# Designing a Minibinder Against a Caldisphaera Cofactor Biosynthesis Domain

A tyrosine sits in a loop just beyond a β-strand, with helices and further loops nearby. It marks our site on the target, a dinitrogenase iron-molybdenum cofactor biosynthesis domain-containing protein from Caldisphaera.

Target sequence: MDQGKIIKIAIPSDDGETMSDHFGRSLGFLVYHVDLSSNKVINKEFRKRSYAEDFHGHRKHHHGHENDNETSPEEARRHLDILNAIKDVDVIITVGMGPRMVSAFSSLNKTIIIAYDVDPDNLINEYIKQYIKT

Starting binder, 81 residues: QLKGKKFPLFFLAQPGSSKQKFTREDVEHMIDFFEKRMKRLKEEGEPEEDENYPYYKVVEYLFKNGFTDLGIRLLKLLLSQ

This is the structural model for those sequences.
């Protein structure tokens, strides 16, 4: 019995209620916990990112155009921050994602789904239907 | 005519064991949604054009699955950024 088999599904969100238009700059992620033995959502959490763009924006105010190192390292750090925030999820549902993030999550064997609705509860219910063979 | 409870999911990565089947109407609504999103992002003044990367994979799917006219429409939107 897979009683302990829980999958986690991440949706980028700025407010913990709706899907963000941005994946890389979202303020956080809604994470749904789905029990595969019951096909039910058993938990929903909002993971607010502690390294909001304010920290990066504050540091960037004086840099202006810097050496290529600063631009590249800051982008890589943002990607690592996102990766660490949802590394444990199995599925990501979003309206968009950059190629580096697609590559990173794909190499971690995660499912990536593109959707065109901003209602996270409906997206999760549709995924559950697909997973249980509708 | 998008309904909040009915929308197809496009699997970008992971197995094709999902039953990924779209009507023409579903695809038209997806493209309309993307166009509206693009206009709103331009009003913000900093579009996240690299985050549209997965829609090139949607174009490939549309070309391979008999929606060539809609694939061209989506590709034109992507290239007009």
């Amino acid at each position: 019995m897979d009683q302990g088999k829980i999958i986690k599904i991440a949706i980028p969100s700025d407010d913990g209620e709706t899907m963000s238009d941005h994946f890389g700059r979202s303020l956080g992620f809604l994470v749904y916990h789905v029990d595969l033995s019951s096909n039910k959502v058993i938990n929903k959490e909002f993971r607010k990112r502690s390294y909001a763009e304010d920290f990066h924006g504050h540091r960037k105010h004086h840099h202006g155009h810097e050496n290529d190192n600063e631009t590249s390292p800051e982008e890589a750090r943002r990607h690592l921050d996102i990766l660490n925030a949802i590394k444990d999820v199995d599925v990501i549902i979003t309206v968009g994602m950059g190629p580096r993030m697609v590559s990173a999550f794909s190499s971690l064997n995660k499912t990536i789904i593109i959707a065109y609705d901003v209602d996270p509860d409906n997206l999760i219910n549709e995924y559950i239907k697909q997973y249980i063979k509708t | 005519q998008l309904k909040g409870k009915k929308f197809p999911l496009f699997f970008l990565a992971q197995p094709g064991s999902s039953k990924q089947k779209f009507t023409r109407e579903d695809v038209e609504h997806m493209i309309d949604f993307f166009e509206k999103r693009m206009k709103r992002l331009k009003e913000e003044g900093e579009p996240e054009e690299d985050e549209n990367y997965p829609y090139y994979k949607v174009v490939e799917y549309l070309f391979k699955n008999g929606f060539t006219d809609l694939g061209i429409r989506l590709l034109k939107l992507l290239l007009s950024q």

All structures and binding outcomes here come from computed models of the complex, not from measurement. Each round makes replacements in the incumbent, the best binder so far, and is judged against it.

## Round 1

Problem: What does Phe10Pro+Arg37Leu+Glu48Asn do across the binder's strand, first helix and following loop?

Solution: The modelled interface deteriorates severely, leaving no reliable pose. Binder Phe10 normally pairs its backbone with target Ile114, while Arg37 and Glu48 form salt bridges with target Asp21 and Arg25. Proline lacks a backbone NH, and leucine and asparagine lack charge, so any of the replacements could contribute.

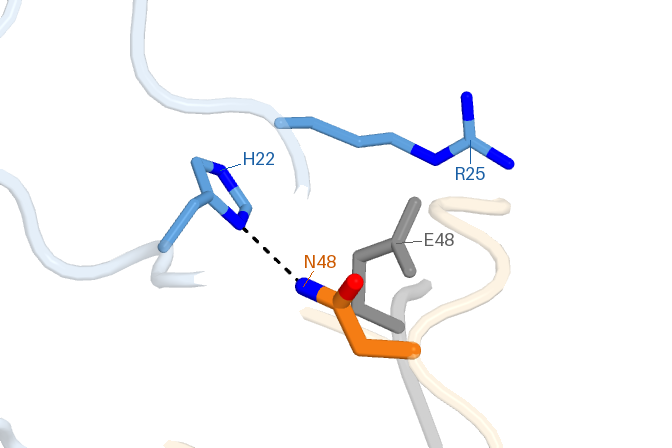
Glu48Asn, old side chain gray and new one orange, with target His22 and Arg25 in blue. These views use one predicted model apiece and draw its polar contacts as dashes; the text follows the consensus of the predictions, so the two can differ.

## Round 2

Problem: How does the binder respond to Phe7Asn+Phe10Met+Tyr53Phe?

Solution: Predicted affinity is far lower, and the binder cannot be placed with confidence. In the incumbent, Phe7 rests against target Asp117, Asn122 and Glu126, Phe10 pairs with the target's strand, and Tyr53, in the second helix, covers target Pro99 and Val102. The replacements remove two aromatic rings and a hydroxyl, but their effects cannot be separated.

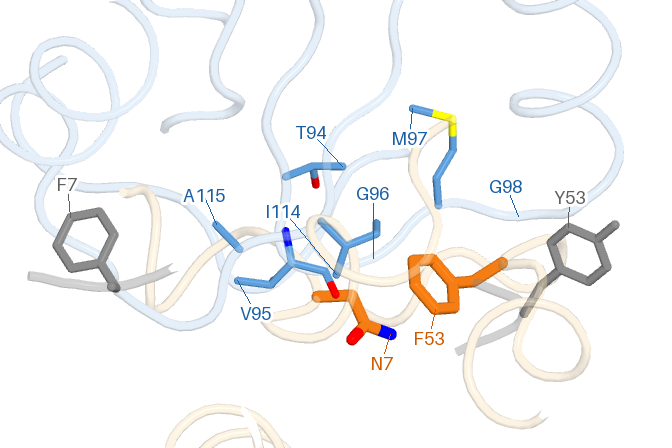
Phe7Asn and Tyr53Phe overlaid on the earlier pose, with target residues including Val95, Met97 and Ile114.

## Round 3

Problem: What happens when Phe7Tyr adds a hydroxyl to the binder's opening loop?

Solution: The modelled interface improves, and this design becomes the incumbent. Tyr7 stays against target Asp117 but leaves Asn122 and Glu126. A hydroxyl may suit these polar surroundings, although the contacts themselves do not explain the gain.

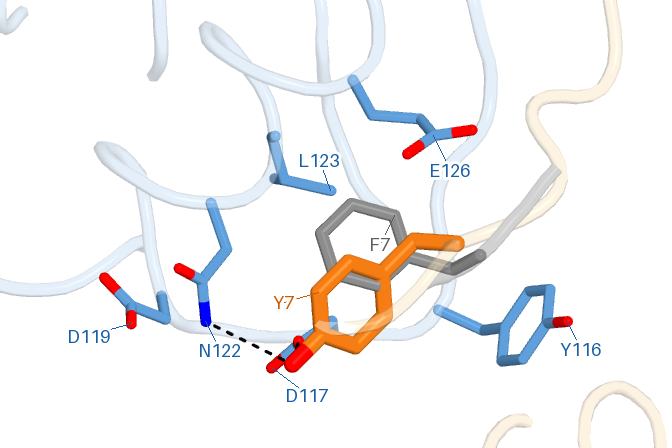
Phe7Tyr with target residues including Asp117, Asn122 and Glu126.

## Round 4

Problem: Where does Ala13Gly+Arg37Lys+Pro54Asp take the design?

Solution: Predicted affinity drops sharply, with no dependable pose. Binder Ala13 had paired with target Ile112, Arg37 had hydrogen-bonded to the backbone of target Asp21, and Pro54 had nestled against target Met97 and Ile114. Glycine may loosen the strand, lysine offers fewer hydrogen bonds, and aspartate brings charge to a nonpolar patch. None is tested alone.

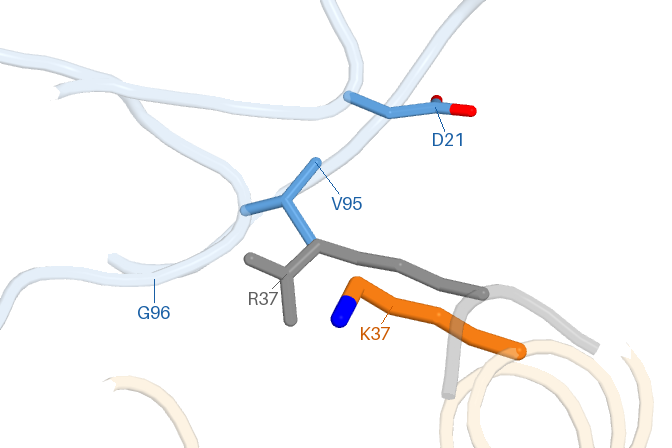
Arg37Lys with target Asp21, Val95 and Gly96.

## Round 5

Problem: What follows from Leu12Pro in the binder's strand?

Solution: The modelled interface deteriorates. Leu12 had bonded to the backbone of target Ile112 and lain against Val102, Ile112 and Ile114, whereas Pro12 only grazes target Tyr131. The binder shifts, and its Phe10 loses the backbone bond to Ile114. Proline probably interrupts the pairing between the strands.

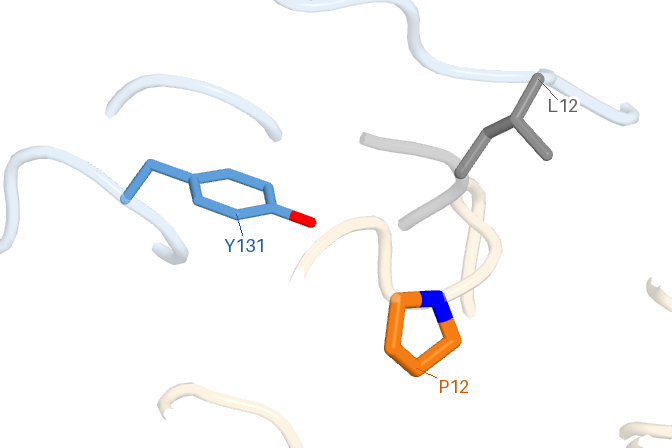
Leu12Pro and target Tyr131, with the old binder overlaid on the new pose.

## Round 6

Problem: Does Lys6Arg, in the opening loop, make a difference?

Solution: Predicted affinity is essentially unchanged, so the incumbent stays. Lys6 leans on target Glu126, and Arg6 only brushes it. Both are positively charged, which may be why they serve equally well beside this acidic residue.

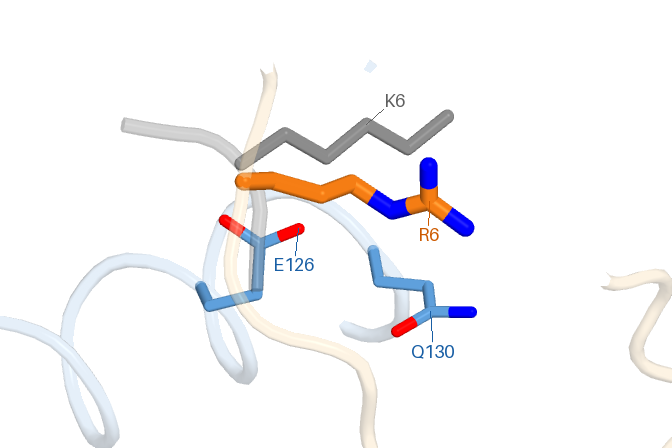
Lys6Arg with target Glu126 and Gln130.

## Round 7

Problem: How does Leu2Glu+Phe11Arg+Glu48Val fare?

Solution: The modelled interface deteriorates so much that no credible pose emerges. Binder Leu2 had no stable contact, but Phe11 had lain against target Thr111, Ile113, Tyr127 and Tyr131, and Glu48 had formed salt bridges with target Arg25 and Arg78. Adding charge at a largely nonpolar patch and removing it beside arginines are both plausible causes.

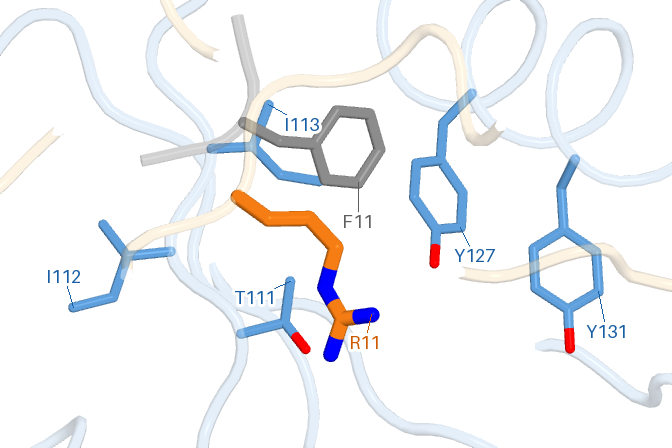
Phe11Arg with target Thr111, Ile112, Ile113, Tyr127 and Tyr131.

## Round 8

Problem: What comes of Asp26Trp in the first helix?

Solution: Predicted affinity is lower. Asp26 only skims target Tyr116, the loop tyrosine that marks the site, while Trp26 settles against it. The added contact does not account for the loss, a reminder that more packing need not make a better model.

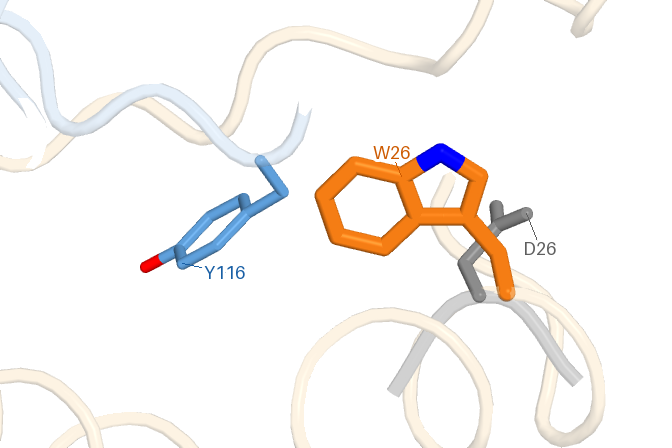
Asp26Trp with target Tyr116.

## Round 9

Problem: What is the effect of Ala13Leu+Phe34Tyr+Arg37Tyr, in the strand and first helix?

Solution: The modelled interface deteriorates, and the pose moves. Binder Leu13 still touches target Ile112 but lacks alanine's backbone bond to it, and Tyr34 loses phenylalanine's contact with target Ile114. Tyr37 retains the bond to target Asp21's backbone and the contact with Val95. Disturbance along the target's strand is a reasonable suspect, though no replacement is isolated.

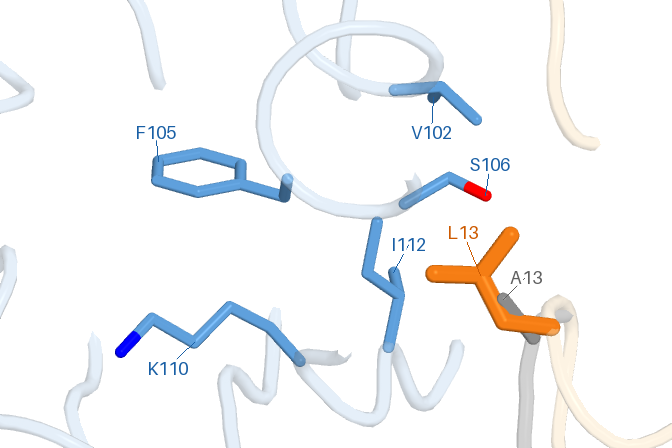
Ala13Leu with target residues including Val102, Ser106 and Ile112.

## Round 10

Problem: What does a hydroxyl do in the first helix, through Phe33Tyr?

Solution: Predicted affinity falls. Phe33 fits against target Val95, Tyr116, Asp117 and Val118. Tyr33 gains a hydrogen bond to target Asp21 but leaves both valines, and the binder shifts, pulling its Leu9 off target Ile113, Glu126 and Tyr127. The new bond apparently cannot repay the lost nonpolar packing.

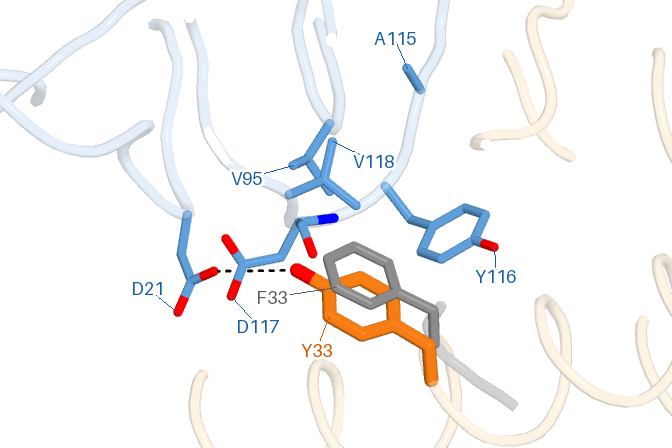
Phe33Tyr with target residues including Asp21, Val95, Tyr116 and Val118.

## Round 11

Problem: How does Arg40Ala, farther along that helix, affect the design?

Solution: The result is lower predicted affinity. Arg40 forms a salt bridge with target Asp21, while Ala40 makes no lasting contact. Binder Tyr7 and Gln14 gain some packing elsewhere, yet the lost charge pair seems to matter more.

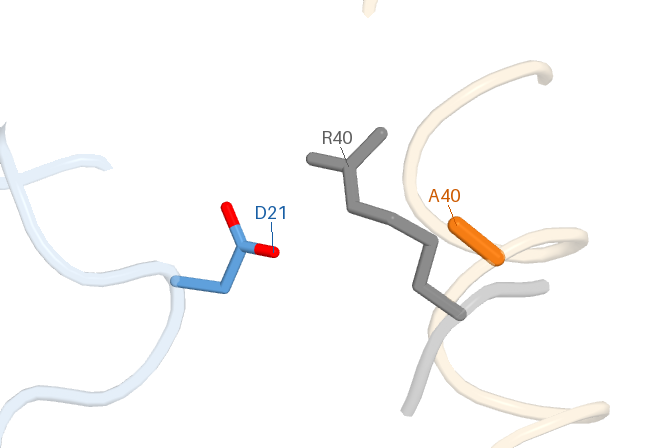
Arg40Ala with target Asp21.

## Round 12

Problem: What changes with Glu51Ile, in the loop before the second helix?

Solution: The modelled interface probably deteriorates. Glu51 hydrogen-bonds to the backbone of target Phe23 and Gly24 and pairs its own backbone with target Met97. Ile51 holds no consistent contact, and binder Glu48 also loses its salt bridge to target Arg25. Isoleucine's side chain cannot accept hydrogen bonds, which may release this loop.

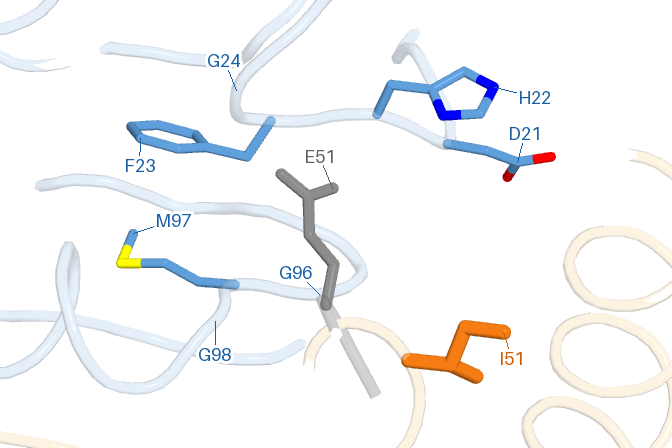
Glu51Ile with target residues including His22, Phe23, Gly24 and Met97.

## Round 13

Problem: How does the strand take Phe11Trp?

Solution: Predicted affinity is likely lower, though the call is uncertain. Trp11 keeps target Thr111, Ile113 and Tyr127 but loses Tyr131, while binder Leu9, Phe10 and His29 gain contacts around target Ala115 and Tyr116. The larger ring may fit less neatly, but these mixed changes do not settle it.

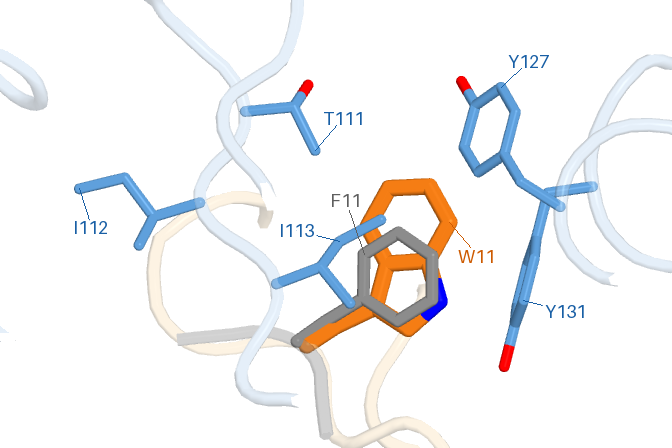
Phe11Trp with target Thr111, Ile112, Ile113, Tyr127 and Tyr131.

## Round 14

Problem: What does Tyr7Trp bring to the opening loop?

Solution: The modelled interface deteriorates. Trp7 lies against target Tyr116, whereas Tyr7 rests on Asp117. Tyrosine thus outperforms both phenylalanine and tryptophan here, perhaps through its combination of size and polarity, although the contacts reveal no clear cause.

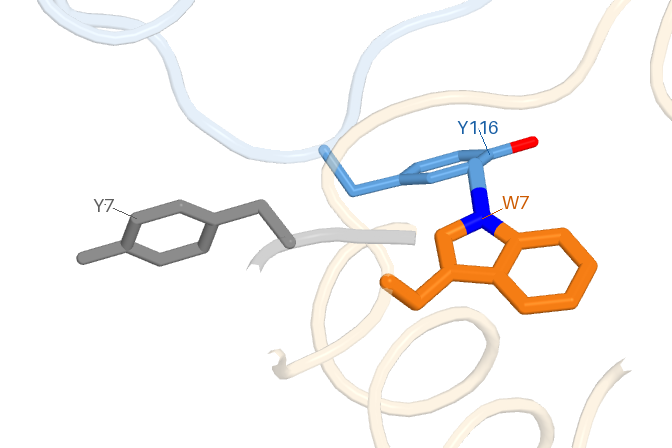
Tyr7Trp and target Tyr116, with the old binder overlaid on the new pose.

## Round 15

Problem: What about Lys3Arg+Lys5Arg+Pro8Ile, all near the binder's N-terminus?

Solution: Predicted affinity holds about level, and the incumbent remains. Binder positions 3 and 5 have no regular target contact with either side chain. Pro8 had rested on target Tyr116, while Ile8 just reaches target Ile114, suggesting some tolerance in this stretch.

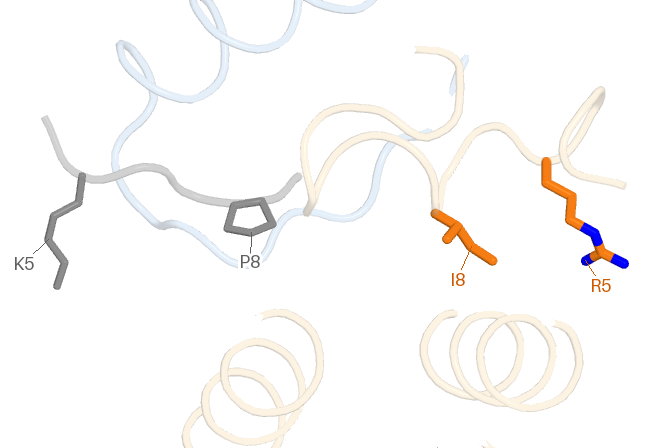
Pro8Ile and Lys5Arg, with the old binder overlaid on the new pose and no target residue near enough to draw.

## Round 16

Problem: How does Leu9His, just before the strand, play out?

Solution: Predicted affinity declines. Leu9 lies against target Ile113, Glu126, Tyr127 and Tyr131, but His9 keeps only Glu126. The pose slides: binder Phe10 moves onto target Ile113 and Leu123 and loses its backbone bond to Ile114, while Phe11 leaves target Thr111 and Ile113. Polar histidine seems a poor match for this mostly hydrophobic groove.

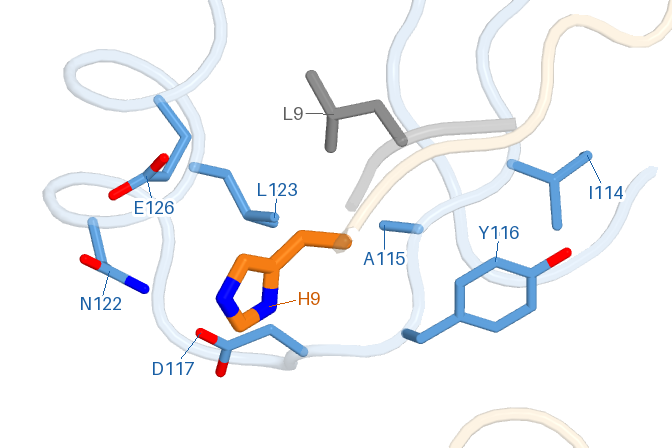
Leu9His with target residues including Ile114, Leu123 and Glu126.

## Round 17

Problem: What results from Phe10Leu+Pro54Val+Lys57Tyr, in the strand and second helix?

Solution: The modelled interface improves, making this the new incumbent. Binder Leu10 enters the groove of target Ile113, Ala115, Leu123, Glu126, Tyr127 and Tyr131, largely taking over from Leu9. Binder Phe11 inherits Phe10's backbone bond to target Ile114, and Leu9 bonds to the backbone of target Tyr116, suggesting that the strand pairing has slipped by one residue.

Binder Val54 keeps proline's contacts with target Met97 and Ile114 and adds Gly96 and Val102. It also bonds to Met97's backbone, plausibly using the NH that proline lacks. Tyr57 reaches target Val102, where lysine had no persistent contact. The credit belongs to the set, since none is tested separately.

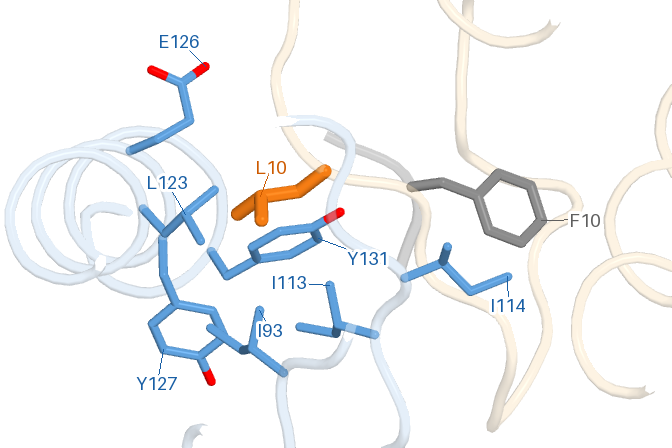
Phe10Leu with target residues including Ile113, Leu123, Tyr127 and Tyr131, the old binder overlaid on the new pose.

## Round 18

Problem: Does Met38Ile, in the first helix, alter the picture?

Solution: The modelled interface is about as good as before, so the incumbent stands. Neither side chain reliably meets the target. Binder Arg37 gains a salt bridge to target Asp21, while some packing on target Val95 and Val102 disappears, and these changes may offset each other.

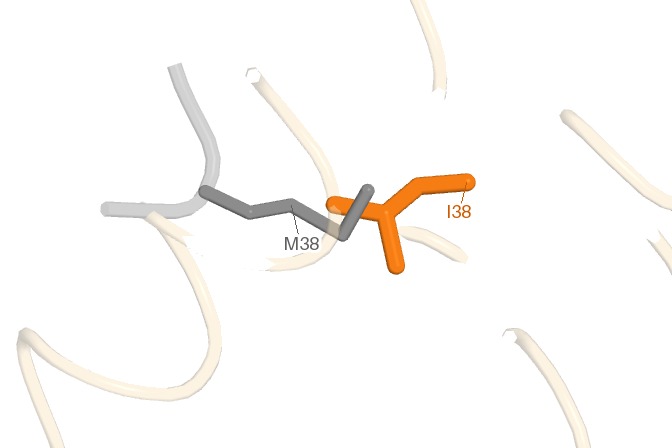
Met38Ile, with no target residue near enough to draw.

## Round 19

Problem: What happens with Tyr53Leu in the second helix?

Solution: Predicted affinity goes down. Tyr53 spans target Gly98, Pro99 and Val102, but Leu53 touches only Pro99. Binder Val54 also loses its backbone bond to target Met97, and Glu48 its salt bridge to target Arg78. The broad ring probably helps seat this part of the binder.

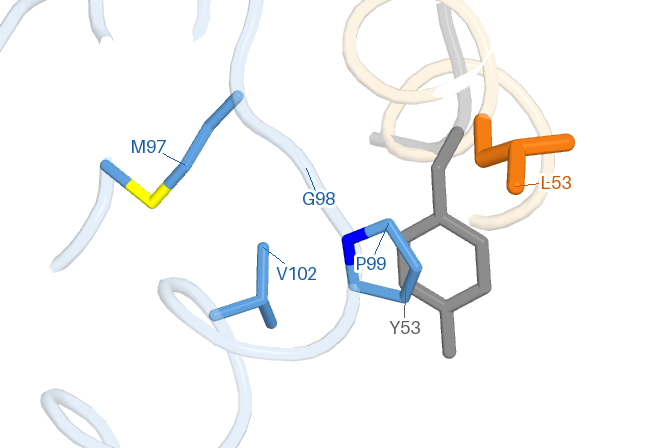
Tyr53Leu with target Met97, Gly98, Pro99 and Val102.

## What the Target Wants

The best design overall comes from round 17 and carries Phe7Tyr+Phe10Leu+Pro54Val+Lys57Tyr. Its interface is confidently modelled, and its predicted affinity is far higher than the starting binder's.

Final sequence: QLKGKKYPLLFLAQPGSSKQKFTREDVEHMIDFFEKRMKRLKEEGEPEEDENYVYYYVVEYLFKNGFTDLGIRLLKLLLSQ

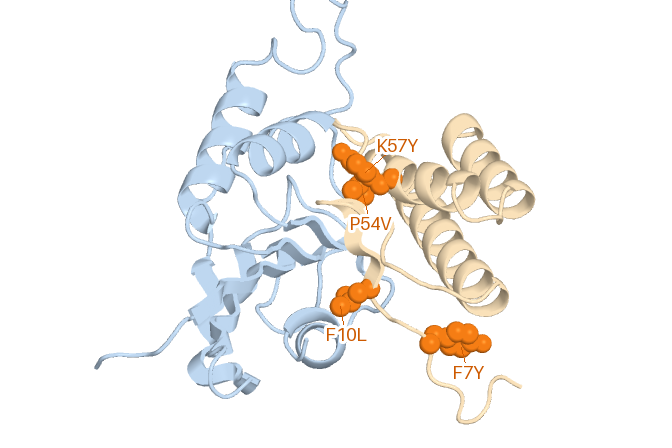
The final complex, target pale blue and binder pale orange, with side chains that differ from the start as orange spheres.

The predictions favor a binder strand paired with the target's backbone: Leu9 with target Tyr116, Phe11 with Ile114, and Ala13 and Gln14 with Ile112. They also favor a nonpolar side chain, here Leu10, in the groove lined by target Ile113, Leu123, Tyr127 and Tyr131. Just before the strand, tyrosine does best of the residues tried at binder position 7.

On the binder's helices, the models prefer phenylalanine at 33 against target Val95 and Val118, and tyrosine at 53 over target Pro99 and Val102. Binder Val54 and Tyr57 extend that packing, though their support comes only from a combined replacement.

Around the polar rim, the predictions favor Arg40 opposite target Asp21 and, less certainly, Glu51 against the backbone of target Phe23 and Gly24. Binder Arg37 near target Asp21 and Glu48 between target Arg25 and Arg78 look worth keeping, although neither is tested alone.

The models argue against proline within the strand, polar groups on the hydrophobic patches, removal of the rim's charged partners, and tryptophan at binder positions 7, 26 and probably 11.